Nanobody design against Antigen 84

A phenylalanine set in a helix, among small alanines and acidic side chains, marks this site on Antigen 84 from Acidipropionibacterium. Arginine-bearing loops lie alongside it. All structures and binding effects described here were predicted by computation, and none is an experimental result.

Target sequence: MTSDLPITPAEIQSVRFSAGHRGDYRTGDVDAFLDALIAEVRSDRPIDQMLSDARFRMATKRDQAYPAREVDDFITGLRGRPVQATDDSSIFDAAPYTPPHHSIWSRLTGR

Starting nanobody: EVQLVESGGGLVQAGGSLRLSCVASGITLSEYMSAWYRQPPGNERDWVATIINEKPYYADSVKGRFTVSRDNAKNTLYLQMNSLEPEDTATYYCWDSEEDIWGQGTLVTVSS

In silico complex, binder last:
């Protein structure tokens, strides 16, 4: 059985991966997927199909990458859990969630 | 040789609409995942929308106003932008997972 805690937008937004290598997953693919996943969780929509369909292209030597195992472990840890669109609205200011000022590599550890 | 070319940007009044196009050449757009990002003046790139297996996903700030779509026959990704607000002013970039590449961007300016 996976965790009994619901999936929140914050859990997905806060995940960080170490730097991967050639043959791991392209950071661009993973980041675009996780951004979309956050939007579904915020909308209180089911994500099980999206998680099951997740695919990421392999990085070449020129690409930034996240370790495939870390990404796969994170995705697997989300499967079968209920979503919660979060009640963090009680601390929510007028400003929306703002991603870090990093470009497309916002989830690398130490950045 | 391989490139993504965005077009359709311009100056528009608040409340107006624009349709952006991203045409791929030298590659075929991925049938899996493509995305739009934007870079507001003086800020980092923000995610706008992703299309995965023909299902679209949107940032909260654009949901209900923007529509992403892909026309595989024309090798083109689209972003229909309605009810534009001054906060939508940015250079818009398309991205495609096939080559992990970016276009050079198209500027959208929304006047109040």

Residues are numbered sequentially along each chain, without an antibody numbering scheme. In the starting model, the binder's M33, W47, Y57 and W95 lay along the target helix around F33, while its CDR3 reached the target's R26 and R57. Each variant was made from the parent sequence, meaning the best design up to that point, and replaced it only by outperforming it. All edits were to the binder.

Variant 1 combined Y32→M, Y57→F and E98→G. Y32 in CDR1 had rested on target R55 and hydrogen-bonded to its backbone, Y57 in CDR2 had covered target A36, E40 and M50, and E98 in CDR3 had paired with target R57 and bonded through its backbone to target R26. The variant underperformed in silico and could not be placed reliably. Removing several polar groups together may have been costly, but no single edit could be blamed.

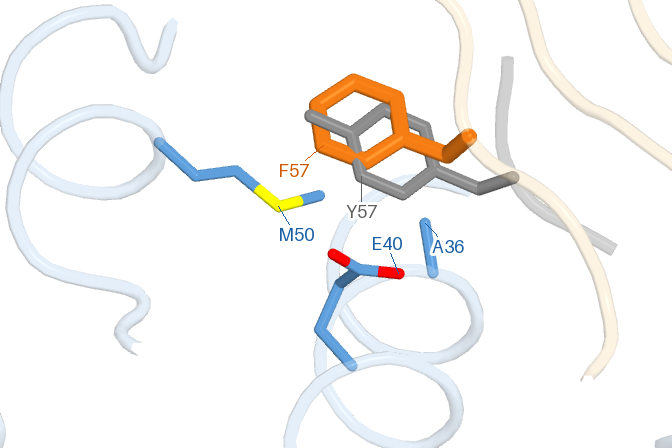
Y57→F beside target A36, E40 and M50, with the old side chain gray, the new one orange and the target's residues blue. In every panel, a dashed line is a polar contact in that particular model; the text goes by what most predictions agree on, which may be fewer bonds.

Variant 2 carried I52→V in CDR2 and E99→D in CDR3. I52 had grazed target F33, A36 and M50, and E99 had only brushed target R26. In silico it underperformed the parent sequence, with no dependable binding geometry. Both edits shortened a side chain by one carbon, and such light contacts did not explain the loss.

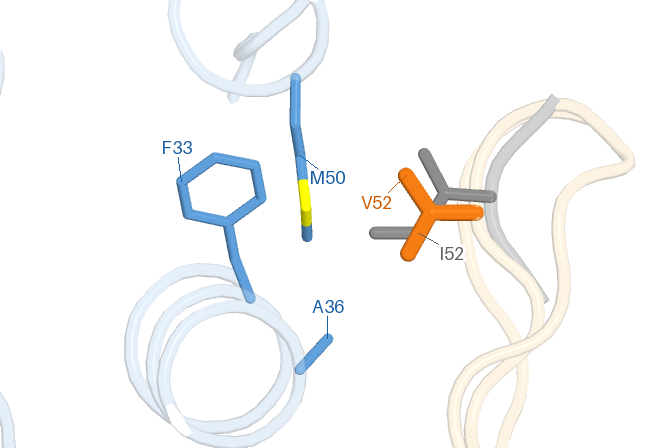
I52→V near target F33, A36 and M50.

Variant 3 brought together Y32→F, T50→I and Y57→F. The tyrosines had lain against target R55 and target A36, E40 and M50, respectively, while T50 in CDR2 sat at the edge of target A32 and A36. This combination underperformed in silico, and its placement was uncertain. Each edit removed a hydroxyl, so the lost bond from Y32 to the target backbone was only one possible cause.

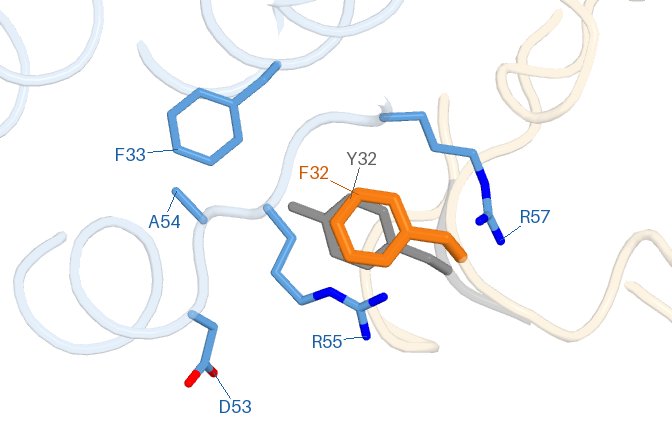
Y32→F, overlaid on the parent's pose, with target F33, D53, A54, R55 and R57.

Variant 4 made two CDR2 edits, I52→W and K55→D. I52 had skimmed target F33, A36 and M50, and K55 had been just within reach of target E40. It underperformed by a wide margin in silico, giving no trustworthy complex. Tryptophan may have crowded the helix, or aspartate may have been repelled by that glutamate.

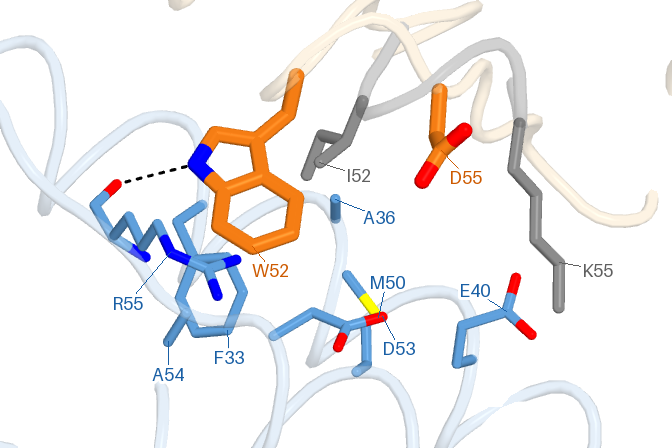
I52→W and K55→D with target residues including F33, A36, E40 and M50.

Variant 5 paired I52→Q with S97→E. I52 had bordered the nonpolar patch at target F33, and S97 in CDR3 had made a backbone hydrogen bond to target R26. The pair greatly underperformed in silico, leaving the binding mode unresolved. Glutamine plausibly suited the greasy patch poorly, and glutamate would have brought negative charge near target D29.

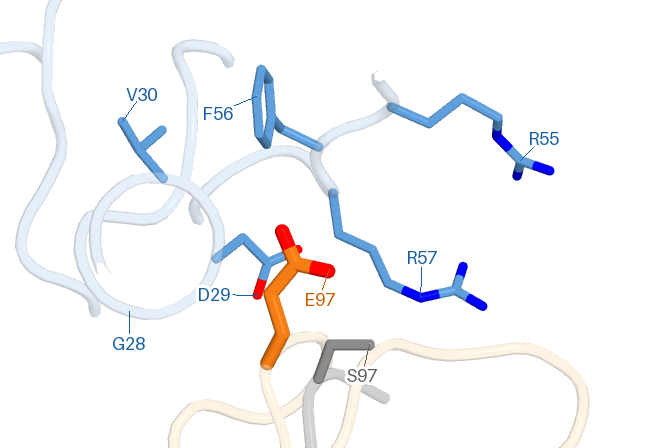
S97→E, overlaid on the parent's pose, with target residues including D29, R55 and R57.

Variant 6 introduced Y32→G and D100→V. Y32 had leaned on target R55, while D100 in CDR3 had sat close to the like-charged target D63. The result underperformed in silico and lacked a reliable pose. Any relief of repulsion may have been outweighed by losing the aromatic ring and loosening CDR1 with glycine.

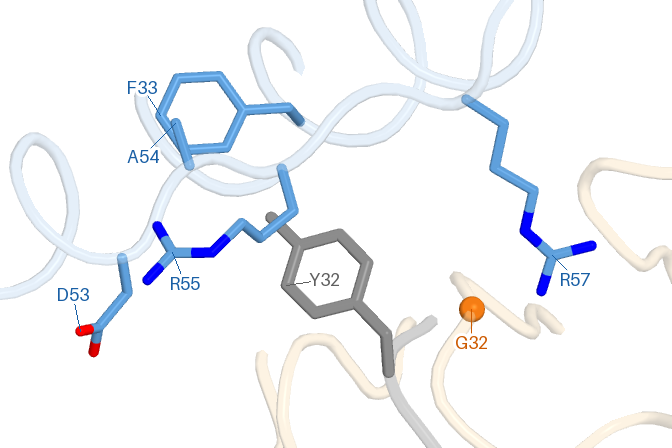
Y32→G with target residues including A54, R55 and R57.

Variant 7 combined T50→I and E99→A. T50 had made only glancing contact with target A32 and A36, as had E99 with target R26. It outperformed the parent sequence in silico, and both edits were carried forward. I50 now pressed against target A32, which the binder's M33 no longer did, and A99 had no consistent partner. Isoleucine probably suited the small nonpolar alanine better than threonine had, though removing an acid could also have helped. T50→I had appeared in variant 3 as well, so its companions evidently mattered.

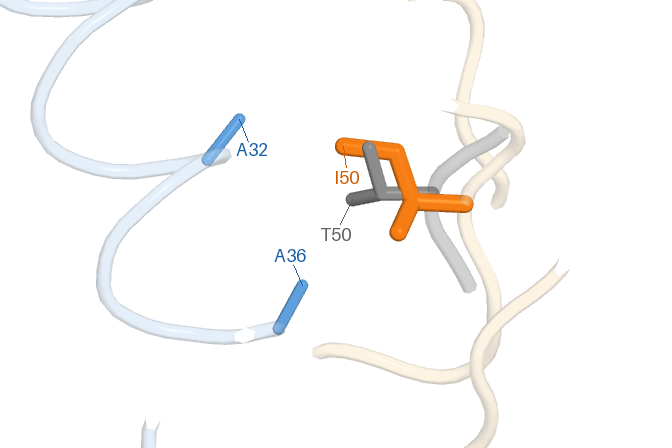
T50→I beside target A32 and A36.

Variant 8 tested I50→F and Y57→E. In the parent sequence, I50 had sat on target A32, and Y57 on target E40 and M50. The variant fell far short, underperforming in silico with no credible docking. Phenylalanine may have been too bulky against the helix, while glutamate replaced a broad ring with a charge likely to repel target E40.

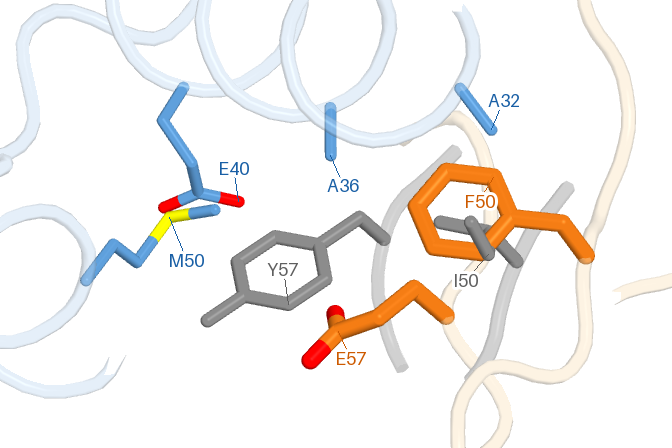
I50→F and Y57→E with target A32, A36, E40 and M50.

Variant 9 carried W95→K and D100→Y, both in CDR3. W95 had covered target G28 and A32, and D100 had by then formed a salt bridge with target R26 while staying near target D63. It underperformed heavily in silico, and its orientation was unclear. Glycine and alanine leave a flat surface that a broad ring can cover, so lysine was probably a poor substitute, but the salt bridge was removed too.

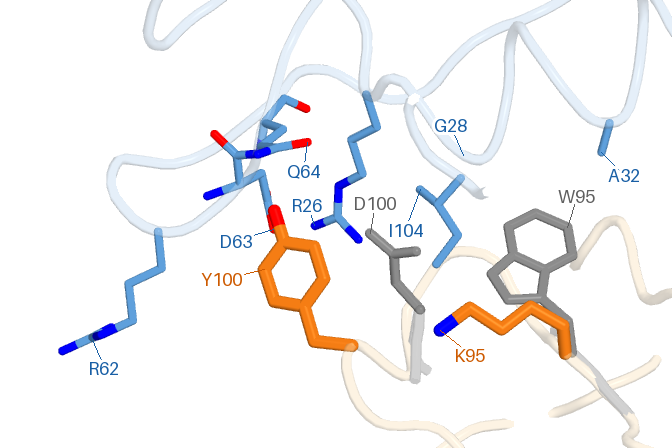
W95→K and D100→Y, overlaid on the parent's pose, with target residues including R26, G28, A32 and D63.

Variant 10 joined I52→V, Y57→M and S97→E. I52 had rested against target F33, Y57 against target E40 and M50, and S97 had lightly touched target R26, D29 and R57. In silico the trio greatly underperformed, without settling into a reliable complex. Thinner packing on the helix, or an acid beside target D29 as in variant 5, could have been responsible.

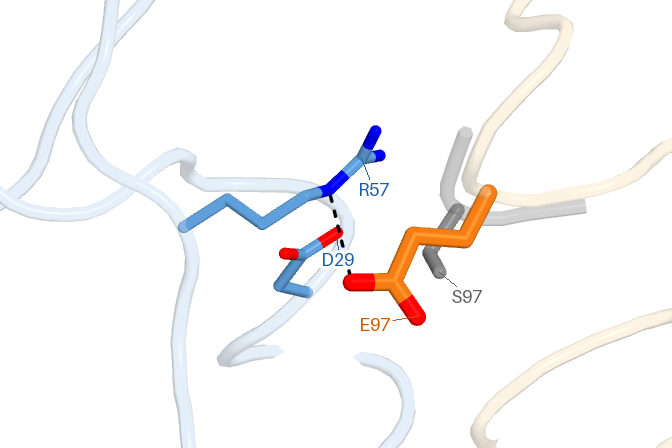
S97→E near target D29 and R57.

Variant 11 made the edits S97→W and D100→G. S97 had sat loosely among target R26, D29 and R57, and D100 had paired with target R26. This variant underperformed by a large margin in silico and could not be positioned with confidence. Tryptophan may have overfilled a polar space, while glycine gave up the charge pair.

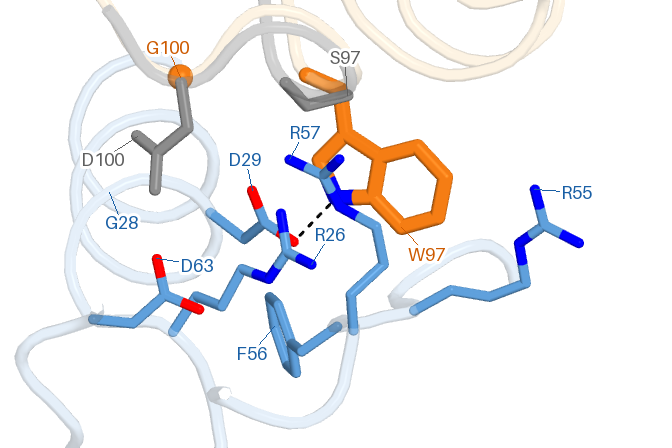
S97→W and D100→G with target residues including R26, D29, R57 and D63.

Variant 12 combined I50→P, E98→K and D100→Y. I50 had contacted target A32, while E98 and D100 had formed salt bridges with target R57 and R26, respectively. It severely underperformed in silico, yielding no dependable structure of the complex. Both acids facing the arginines were gone, one replaced by a positive charge, and proline may also have distorted the binder's strand.

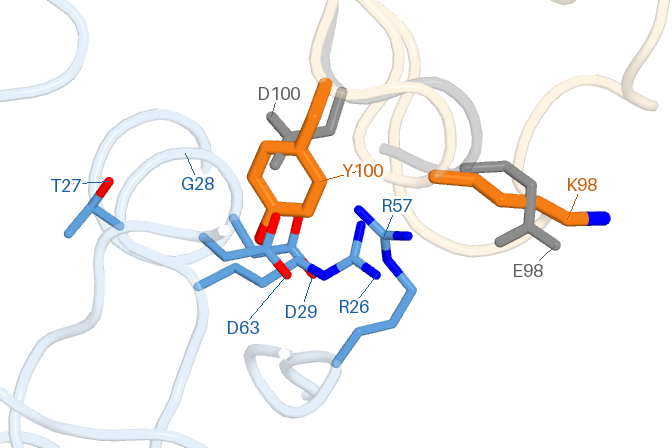
E98→K and D100→Y, overlaid on the parent's pose, with target residues including R26, R57 and D63.

Variant 13 paired M33→I in CDR1 with E98→W. M33 had lain against target D29, and E98 had paired with target R57. The variant underperformed in silico. I33 kept the D29 contact, while W98 lay against target R57 and bonded through its backbone to target R26. The binder's S97 gained hydrogen bonds to target D29 and R57, and its Y37 traded a bond to target D35 for contact with target I104. These gains apparently failed to offset the lost salt bridge or the changed shape at position 33.

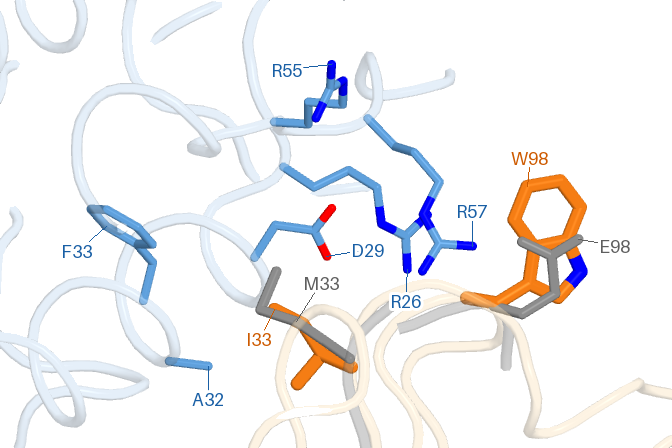
M33→I and E98→W with target residues including R26, D29, F33 and R57.

Variant 14 introduced Y58→I in CDR2, S97→Q and E98→N. Y58 had brushed target A39, S97 had grazed target R26, D29 and R57, and E98 had held its salt bridge to target R57. It outperformed the parent sequence by a wide margin in silico, and all three edits were kept. Q97 lay against target D29 and R57, hydrogen-bonded to D29 and the backbone of target R55, and bonded through its own backbone to target R26. N98 made a backbone bond to target R57, and I58 remained peripheral. The binder's I50 spread onto target D35 and A36, although its Y37, W47 and I52 each lost contact with part of the helix. Glutamine's reach and neutral amide offered a likely explanation, though the edit was not isolated. The salt bridge at position 98 was evidently dispensable here.

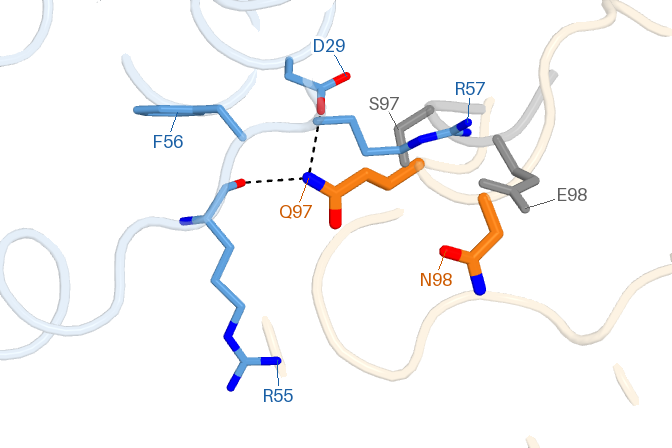
S97→Q and E98→N with target D29, R55, F56 and R57.

Variant 15 carried I50→V, I52→T and Y57→F. I50 had spanned target A32, D35 and A36, I52 had skirted target F33, A36 and M50, and Y57 had covered target A36, A39, E40 and M50. The set markedly underperformed in silico, with no secure placement. Shrinking both isoleucines may have left too little nonpolar surface against the helix.

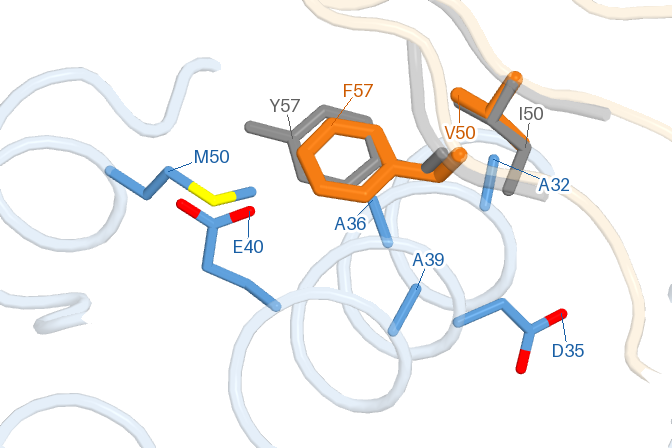
I50→V and Y57→F with target residues including A32, A36, E40 and M50.

Variant 16 changed CDR1 with Y32→D and M33→N. Y32 had rested on target A54 and R55, bonding to the latter's backbone, and M33 on target D29, A32 and F33. In silico it underperformed by a large margin, and no convincing pose emerged. Short polar side chains probably could not replace that packing, even with an acid near the arginine.

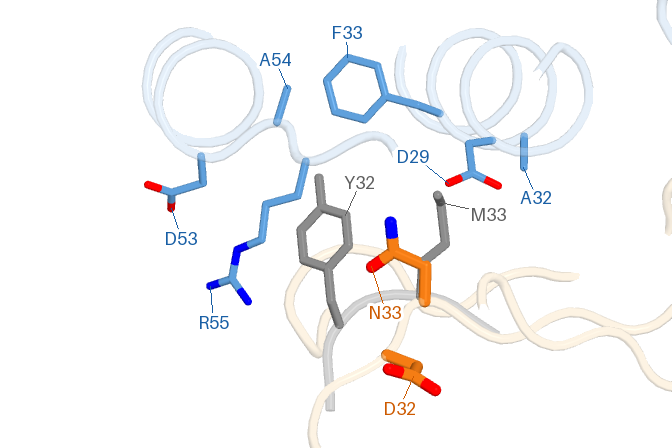
Y32→D and M33→N, overlaid on the parent's pose, with target residues including D29, A32, F33 and R55.

Variant 17 restored two starting residues through I50→T and Q97→S. I50 had covered target A32, D35 and A36, and Q97 had linked target R26, D29, R55 and R57. The double reversion underperformed in silico. T50 still touched target A32 and A36 and bonded to the A32 backbone, while S97 bonded to target D29 and, through its backbone, to target R26 and R57. Packing at these positions shrank and the link to target R55 disappeared, suggesting that at least one of the longer side chains mattered.

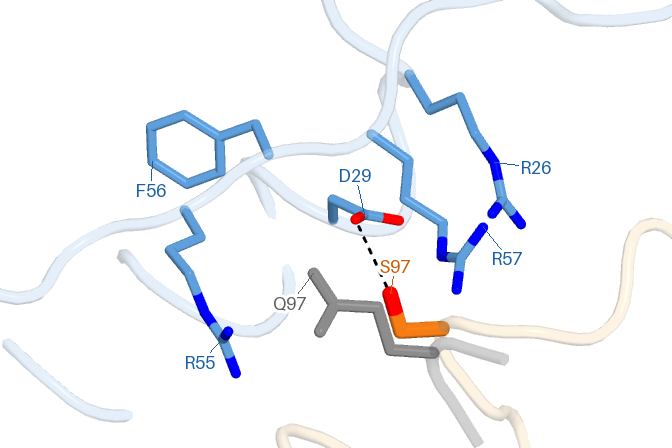
Q97→S with target residues including R26, D29, R55 and R57.

Variant 18 combined N53→Q in CDR2 with Y57→F. N53 had just reached target R55, and Y57 had lain across target A36, A39, E40 and M50. The pair outperformed the parent sequence in silico and was retained. F57 kept the same partners, Q53 lightly touched target D53 and R55, and the binder's framework residue D46 gained contact with target H102. These small shifts did not clearly explain the gain. The tyrosine hydroxyl appeared unnecessary here, suggesting that the losses in variants 1, 3 and 15 owed more to their other edits or backgrounds.

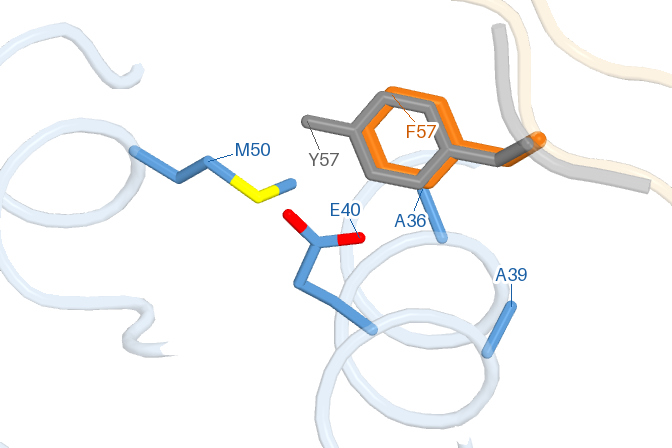
Y57→F against target A36, A39, E40 and M50.

Variant 18 was the best design overall and far outperformed the starting nanobody in silico, with a confidently predicted interface. It carried T50→I, N53→Q, Y57→F, Y58→I, S97→Q, E98→N and E99→A.

Final nanobody: EVQLVESGGGLVQAGGSLRLSCVASGITLSEYMSAWYRQPPGNERDWVAIIIQEKPFIADSVKGRFTVSRDNAKNTLYLQMNSLEPEDTATYYCWDQNADIWGQGTLVTVSS

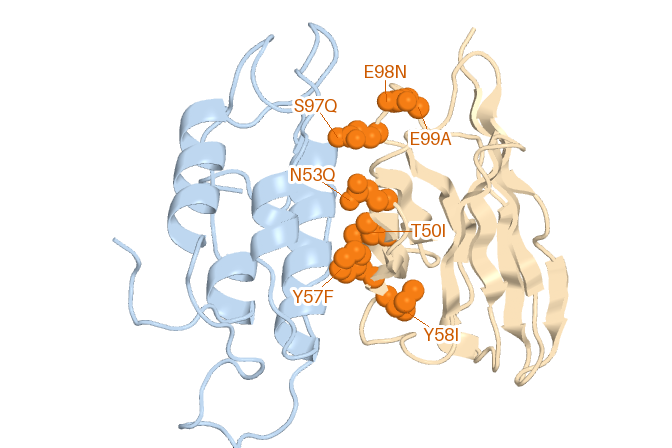
The whole final complex, with the target pale blue, the binder pale orange and side chains that differ from the start as orange spheres.

For this target, the predictions favored nonpolar cover along the helix and well-matched polar groups at the neighboring loops. On the helix, that meant binder W95 over target G28 and A32, M33 against target F33, I50 across target A32, D35 and A36, and an aromatic ring at position 57 over target A36, A39, E40 and M50. At the loops, it meant binder Y32 on target A54 and R55, a long neutral amide at position 97 between target D29, R55 and R57, and an acid at position 100 facing target R26. In the final model, binder K55 and D60 also formed salt bridges with target E40 and R42.

The predictions disfavored variants that replaced Y32, M33, I52, W95 or D100, put acids at binder positions 55, 57 or 97, or placed bulky rings at 50, 52 or 97. Because every variant combined edits, these preferences remained inferences from combinations, and an edit present in a losing variant could still belong in a better design.